Researcher: The target is a GatB YqeY domain-containing protein from Lactobacillaceae.

Target sequence: MSLLDNLNQDMKTAMKAKDKPTLSVVRMLKSAVMNEQINLGHDLTEDEEIAVLSRELKQRKDSVAEFEKGDRDDLATQTKAEIKVVEKYMPAQLSDDDVKQIVTDTVKDLGAESMADFGKVMGAVMPKLKGQADGKLVNQTVKDLLK

Starting minibinder: MEERLREVVRELRRFIRDIRIYRNEDGLIVVRYERREGGRLVERVYEFDSIKDIIRYLLMLLIHLRREQ

Predicted structure:
Amino acid sequence: MSLLDNLNQDMKTAMKAKDKPTLSVVRMLKSAVMNEQINLGHDLTEDEEIAVLSRELKQRKDSVAEFEKGDRDDLATQTKAEIKVVEKYMPAQLSDDDVKQIVTDTVKDLGAESMADFGKVMGAVMPKLKGQADGKLVNQTVKDLLK
Amino acid sequence: MEERLREVVRELRRFIRDIRIYRNEDGLIVVRYERREGGRLVERVYEFDSIKDIIRYLLMLLIHLRREQ
Repeated sequence: MSLLDNLNQDMKTAMKAKDKPTLSVVRMLKSAVMNEQINLGHDLTEDEEIAVLSRELKQRKDSVAEFEKGDRDDLATQTKAEIKVVEKYMPAQLSDDDVKQIVTDTVKDLGAESMADFGKVMGAVMPKLKGQADGKLVNQTVKDLLK
Repeated sequence: MEERLREVVRELRRFIRDIRIYRNEDGLIVVRYERREGGRLVERVYEFDSIKDIIRYLLMLLIHLRREQ
């Protein structure tokens, strides 16, 4: 069942339940998927679905940080609730230990020794994680191993 | 609230000159714009059923655009 099919079903469910916050988020995600399909010229593959969700998630996480800096806790709270809904569509998340193991193995395989190798490690590690790990966690884990 | 929307739109037009906001046939409010991303012209269309959600989305978009600059 495609992401678009799941979103369409969940829109109908949220409408029937009069769950306006969920409906709002699911509608925005549906728009994001349809935008990407038009821009790519085809229905999304699973990897492309994950990319859309990851972009939407990152945008919201970045916005929470800025809303909190701007003393807009009302907006931050609403955006955090949206993040929880988006996360329901993400693939099963790797544990912190799983992420650490994958990063450690990648560093070892590349022979990476210092922060000069940061980009090489990130380029090799990110495809292995494909939306199953928080980019902040991955970034910090790589930095910790290369320092 | 409409005044707040106009303020946010004015700021967004510094980055996206032709951002359009209008109501569609289903009574939803549409935000539509085009940008070059990675050398390709990308169109983005989002639908909303409340002005509050539009303002929050536009603020999120503004945050994103400011980070690119």

Modeller: Every structure and binding effect here, however plausible, is computed rather than measured.

Researcher: The first trial is L28A+K52L+L59I. Binder Leu28 rests on target Arg27, Lys52 grazes target Gln78, and Leu59 meets target Phe67. What happens?

Modeller: Computed binding goes down sharply, so the starting design remains the current lead. Ile59 still reaches target Phe67, but Ala28 and Leu52 make no lasting contact. Thinner packing may be responsible.

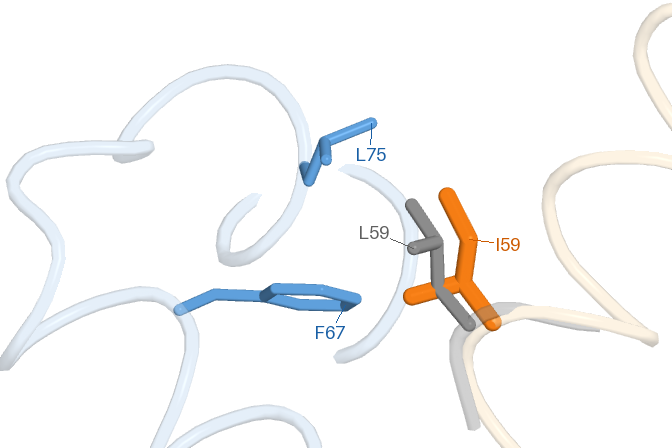
L59I beside target Phe67 and Leu75, with the old side chain gray, the new one orange and target residues blue. Dashes in these pictures mark polar contacts in a single prediction; some don't hold up in repeat predictions, and the text doesn't count them.

Researcher: What about E2R+R4E+D49E? Binder Glu2 has no partner, Arg4 lies near target Arg72, and Asp49 pairs with target Arg27.

Modeller: The modelled interaction gets stronger, and this becomes the current lead. Arg2 stays free, Glu4 turns a repulsion into a salt bridge, and the longer Glu49 packs against target Arg27 while keeping its charge pair. Better charge matching plausibly helps, though no change is isolated.

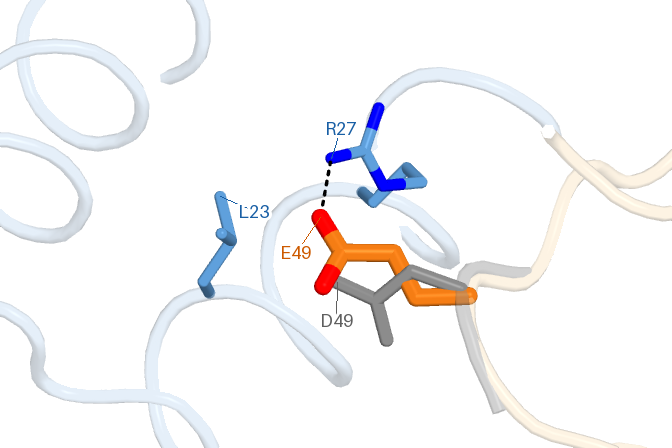
D49E with target Leu23 and Arg27.

Researcher: And E47V+E49Q+R56L? Binder Glu47 brushes target Arg27 and Ser31, and Glu49 pairs with that arginine. Binder Arg56 lies against target Phe67, Leu75, Gln78 and Glu82, bonding to the last two.

Modeller: This design is much less likely to bind, by the model. Val47 remains marginal, Gln49 only hydrogen-bonds, and Leu56 offers packing alone. Losing two salt bridges probably contributes.

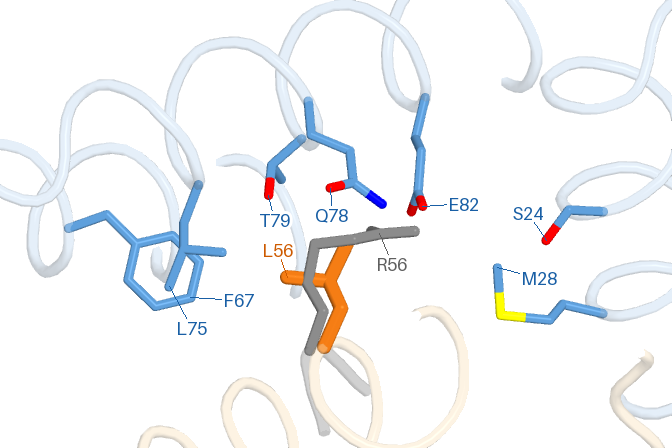
R56L near target Phe67, Leu75, Gln78 and Glu82.

Researcher: Y46V alters the binder's third strand, where the tyrosine covers target Ser31 and Ala32 and hydrogen-bonds to target Glu56.

Modeller: Computed binding goes down. Valine only skims target Ser31 and Asn35, apparently lacking both the ring's reach and its hydroxyl.

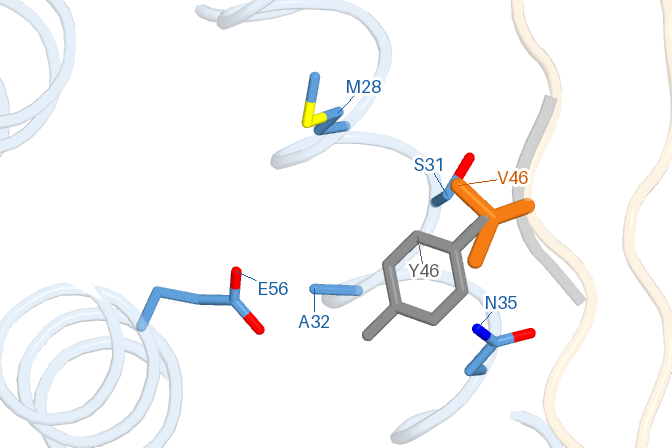
Y46V facing target Ser31, Ala32, Asn35 and Glu56.

Researcher: How does L28Y+R56Y+M60Y fare? Binder Leu28 touches target Arg27, Arg56 bonds to target Gln78 and Glu82, and Met60 contacts target Arg60, Ser63 and Phe67.

Modeller: Predicted binding is about level, so the current lead stays. Tyr28 keeps its contact, and Tyr60 adds hydrogen bonds to target Thr79 and Glu82. Tyr56 loses the arginine's bonds, so gains and losses may cancel.

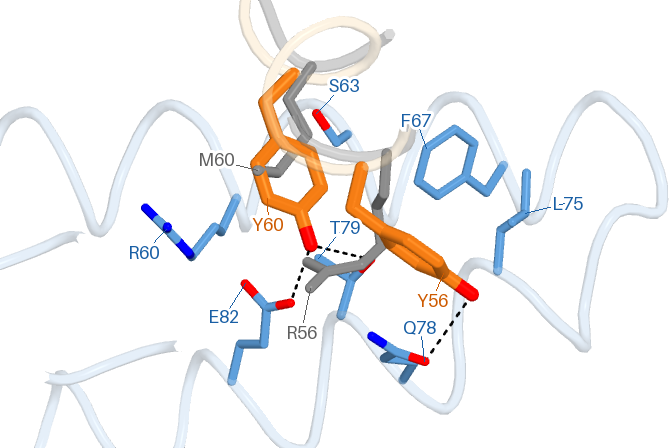
M60Y+R56Y among target Phe67, Gln78, Thr79 and Glu82.

Researcher: Consider R44I+R56K+I63R. Binder Arg44 pairs with target Glu36, Arg56 with target Glu82, and Ile63 sits on target Ser63, Glu66 and Phe67.

Modeller: The modelled interaction gets far weaker. Ile44 trades its salt bridge for packing on target Asn35. Lys56 keeps its bridge but lies near target Arg60, a like charge. Arg63 pairs with target Asp62 and leaves Phe67. Any of these could hurt.

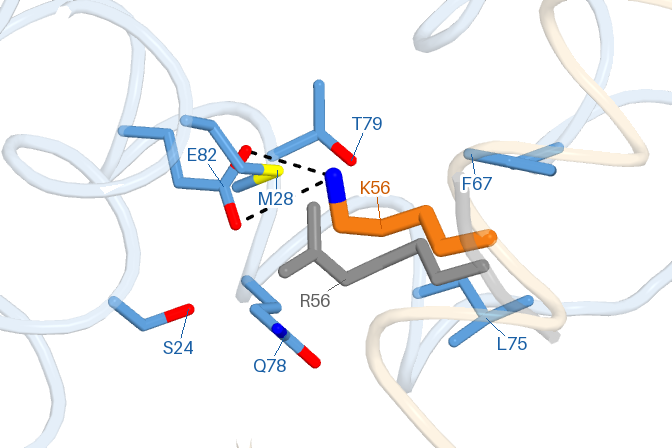
R56K near target Phe67, Leu75, Gln78 and Glu82.

Researcher: What of V45E+E49D+R56N? Binder Val45 bonds through its backbone to target Asn35, while Glu49 and Arg56 pair with target Arg27 and Glu82.

Modeller: The design is less likely to bind, by the model. Glu45 keeps the backbone bond, Asp49 keeps its bridge without the packing, and Asn56 merely hydrogen-bonds to target Glu82 and touches Gln78. The shorter side chains seem to cover too little.

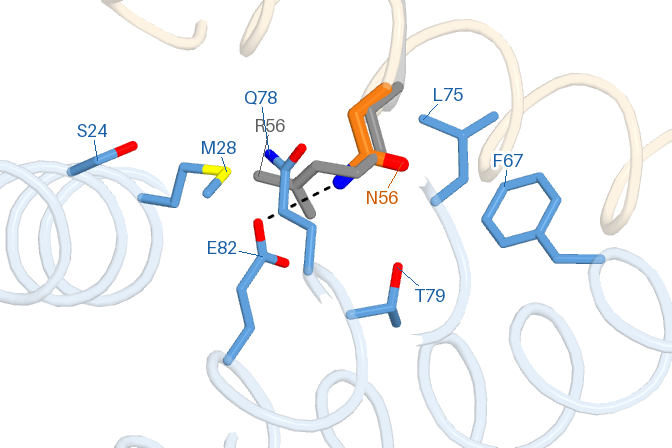
R56N with target Phe67, Leu75, Gln78 and Glu82.

Researcher: And V42I+R56N+I63S? Binder Val42 touches target Asn39, Arg56 bonds to target Gln78 and Glu82, and Ile63 covers target Ser63, Glu66 and Phe67.

Modeller: Computed binding goes down. Ile42 keeps its contact and binder Ser63 hydrogen-bonds to target Ser63, but Asn56 holds only target Gln78. Both smaller residues leave target Phe67, a possible cause.

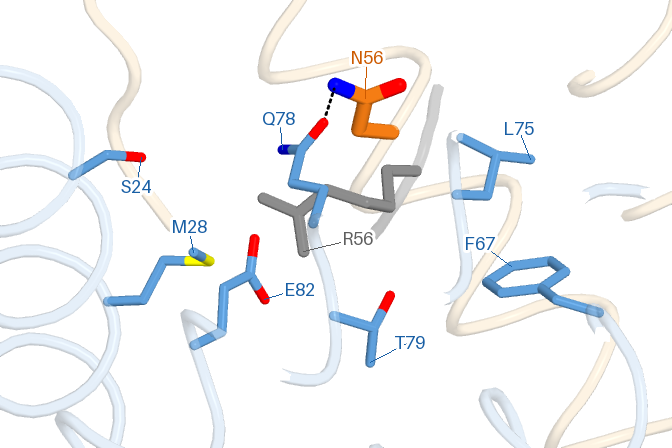
R56N beside target Phe67, Gln78 and Glu82.

Researcher: What does M60Y do alone? The methionine, on the binder's second helix, meets target Arg60, Ser63 and Phe67.

Modeller: It makes the modelled interaction stronger and joins the current lead. Tyrosine retains those contacts and hydrogen-bonds to target Thr79 and Glu82. A ring with a polar tip seems to suit this mixed surface, even though binder Arg56 loses some packing.

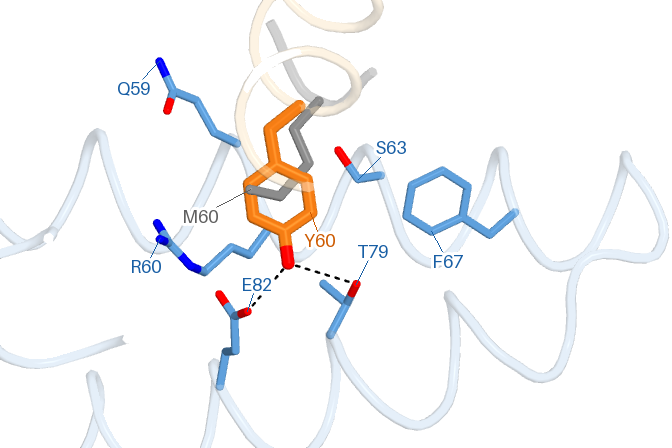
M60Y among target Arg60, Ser63, Phe67, Thr79 and Glu82.

Researcher: Take L41R+L59F+H64R. Binder Leu41 has no partner, Leu59 touches target Phe67, and His64 rests on target Gln59.

Modeller: Computed binding hardly moves, and nothing is kept. Arg41 stays free and Phe59 adds target Leu75. Arg64 hydrogen-bonds to target Gln59 but sits near target Arg55, perhaps offsetting any benefit.

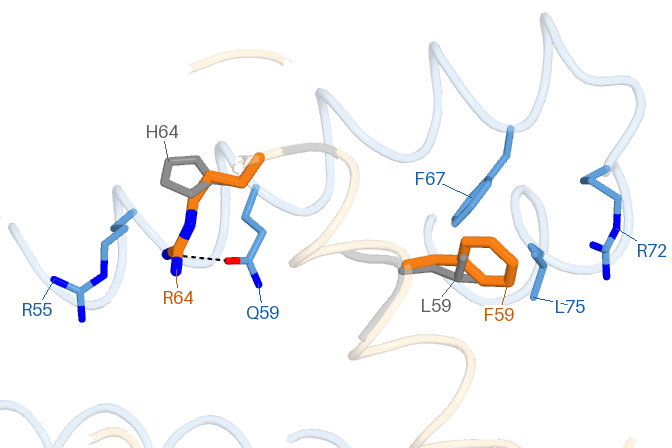
L59F+H64R with target Arg55, Gln59, Phe67 and Leu75.

Researcher: What follows from V45E+R56N+Y60N? Binder Val45 bonds to target Asn35, Arg56 to target Gln78 and Glu82, and Tyr60 to target Thr79 and Glu82.

Modeller: Binding is far less likely, by the model. The binder sits differently, with Glu45 and Asn56 disengaged and Asn60 bonding to target Asn35. Removing two large helix side chains probably undermines the original placement.

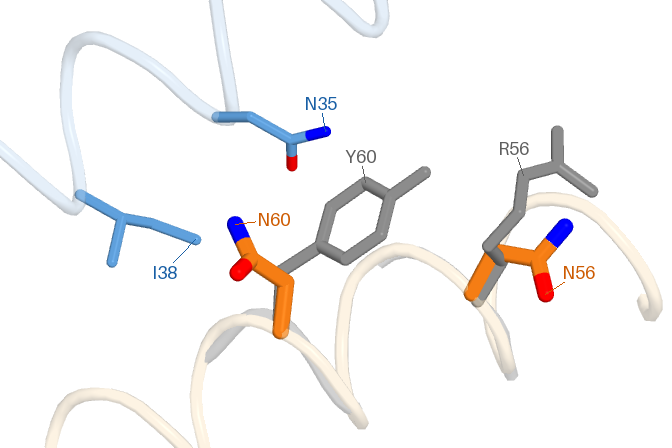
Y60N+R56N with target Asn35 and Ile38, the old binder laid onto the new pose.

Researcher: And L28D+R44N+E47D? Binder Leu28 lies on target Arg27, Arg44 pairs with target Glu36, and Glu47 grazes target Arg27 and Ser31.

Modeller: The modelled interaction gets weaker. Both aspartates pair with target Arg27, but Asn44 loses its bridge and binder Tyr46 its hydrogen bond. Crowding acids around one arginine may not repay those losses.

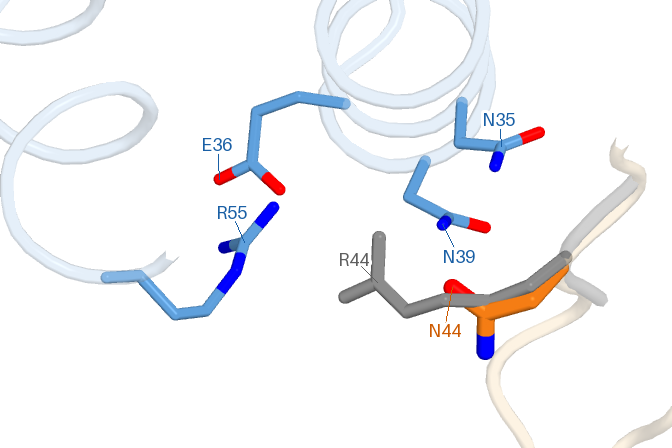
R44N near target Asn35, Glu36 and Arg55.

Researcher: How about K52E+Y60N+I63S? Binder Lys52 brushes target Gln78, while Tyr60 and Ile63 both pack against target Ser63 and Phe67.

Modeller: Down goes computed binding. The binder again shifts, with Asn60 bonding to target Asn35 while binder Glu52 and Ser63 lack steady partners. Both shifted designs carry Y60N, suggesting that bulk here helps seat the helix.

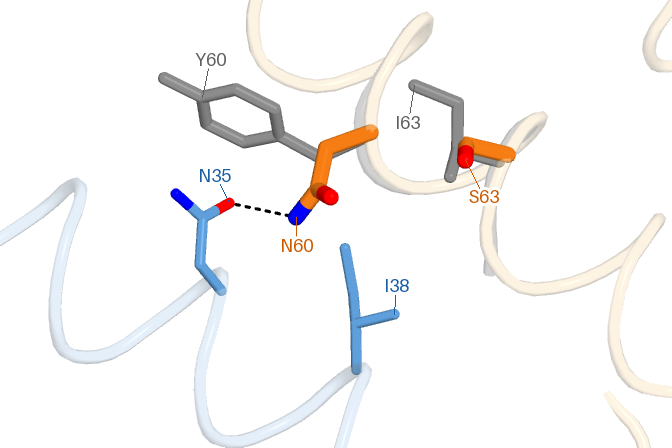
Y60N+I63S with target Asn35 and Ile38, the old binder overlaid on the new pose.

Researcher: Y46V returns on the current lead, whose Tyr46 covers target Met28, Ser31 and Ala32 and bonds to Glu56.

Modeller: Again the modelled interaction gets weaker. Valine touches target Met28 and Ser31 but misses Ala32 and Glu56, reinforcing the case for tyrosine's length and hydroxyl.

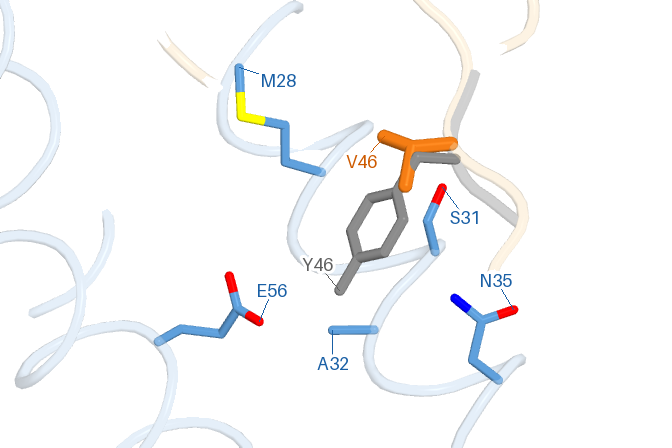
Y46V opposite target Met28, Ser31, Ala32 and Glu56.

Researcher: What about Y46P+E49Y+Y60H? Binder Tyr46 bonds to target Glu56, Glu49 to target Arg27, and Tyr60 to target Thr79 and Glu82.

Modeller: This one is much less likely to bind, by the model. No reliable placement emerges, so its contacts are unknown. Three interface residues change together, and proline may also distort the strand.

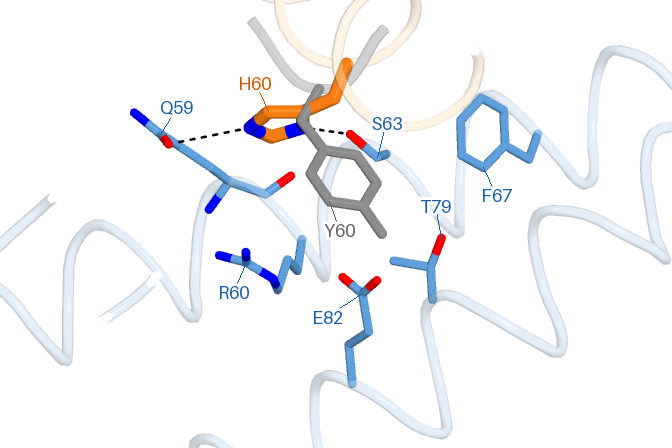
Y60H with target Arg60, Phe67, Thr79 and Glu82.

Researcher: And R2E+E49D+Y60M? Binder Arg2 is free, Glu49 packs and pairs with target Arg27, and Tyr60 reaches target Thr79 and Glu82.

Modeller: Computed binding goes down with these reversions. Glu2 is also free, Asp49 keeps only the bridge, and Met60 packs without hydrogen bonds. That fits the earlier predicted gain from tyrosine.

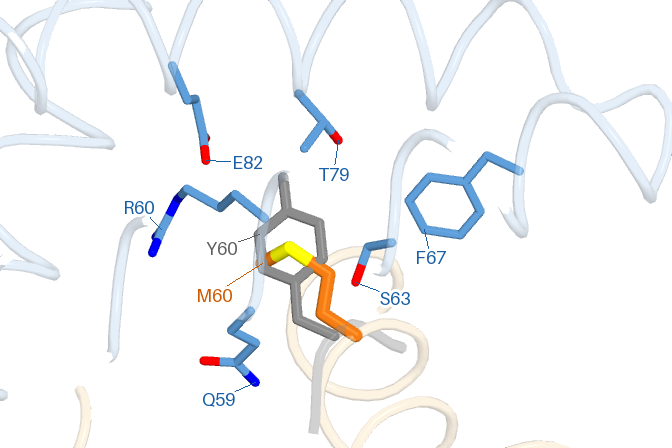
Y60M among target Gln59, Arg60, Ser63 and Phe67.

Researcher: What does L59F do by itself? Binder Leu59 touches target Phe67.

Modeller: The modelled interaction is essentially unchanged, so leucine stays. The ring also reaches target Leu75, but this extra hydrophobic contact seems to add little.

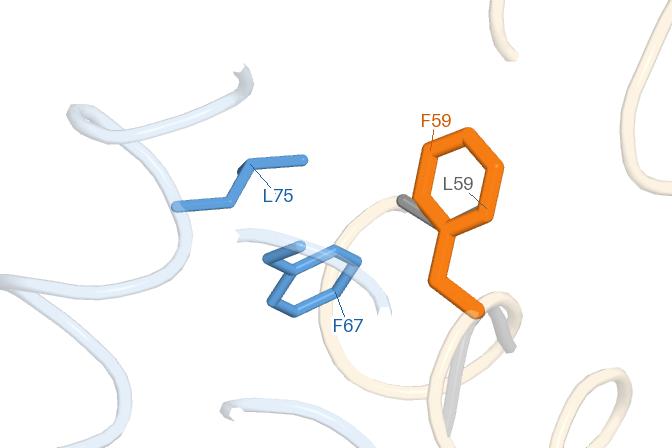
L59F against target Phe67 and Leu75.

Researcher: E49R changes the binder's loop glutamate, which pairs with target Arg27. The result?

Modeller: The modelled interaction gets weaker. Two positive charges now face each other where the salt bridge was, so repulsion is a likely cause.

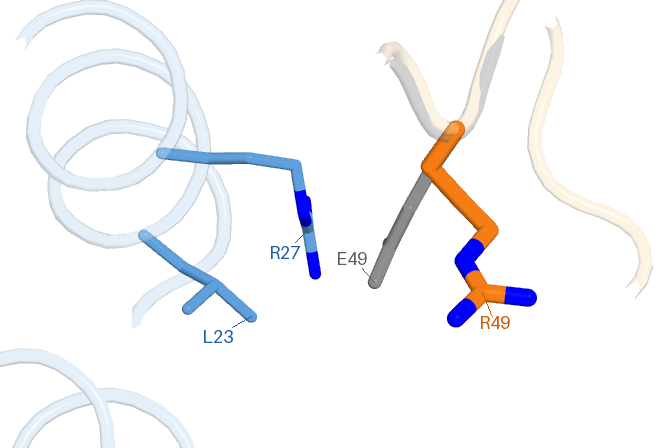
E49R beside target Leu23 and Arg27.

Researcher: How does V31A+S50D+K52E fare? Binder Val31 and Ser50 have no steady partners, and Lys52 grazes target Gln78.

Modeller: Computed binding goes up, and all three enter the current lead. Asp50 forms a salt bridge with target Lys20, and binder Glu47, Glu49 and Asp53 gain packing. The bridge is a plausible contributor, but Ala31 and Glu52, though without steady contacts, could act indirectly.

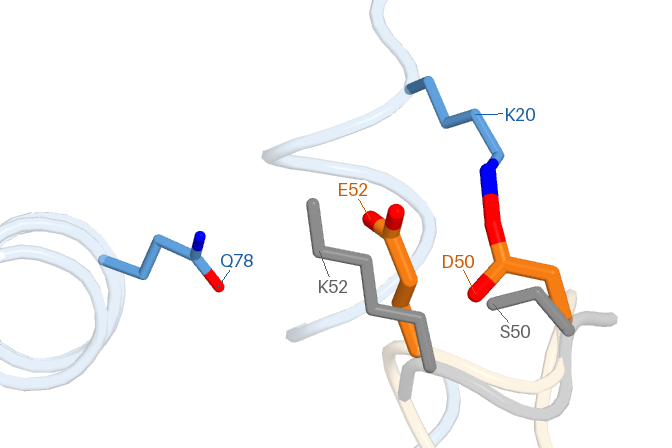
S50D+K52E with target Lys20 and Gln78.

Researcher: Which design is best overall?

Modeller: The one carrying E2R+R4E+V31A+D49E+S50D+K52E+M60Y. It is far more likely to bind than the start, by the model, and its interface is confidently predicted.

Final sequence: MREELREVVRELRRFIRDIRIYRNEDGLIVARYERREGGRLVERVYEFEDIEDIIRYLLYLLIHLRREQ

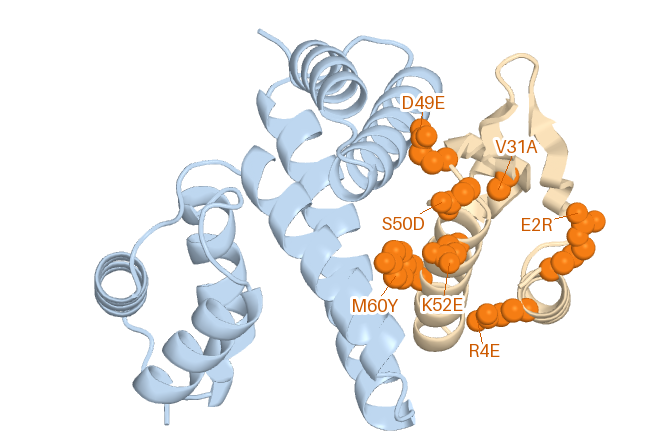
The final complex, target pale blue and binder pale orange, with side chains that differ from the start as orange spheres.

Researcher: What does this target want from a binder?

Modeller: The predictions favor tyrosines at binder positions 46 and 60, each combining packing with hydrogen bonds, to target Glu56 and to target Thr79 and Glu82 respectively. They favor acids at binder positions 49 and 50, facing target Arg27 and Lys20.

With support only from combined changes, they also favor binder Arg44 and Arg56 opposite target Glu36 and Glu82, and hydrophobic Ile63 against target Phe67. Binder position 59 accepts leucine or phenylalanine.

They argue against shrinking either tyrosine, placing a positive charge at binder position 49, or giving up established packing and salt bridges just to add polar contacts.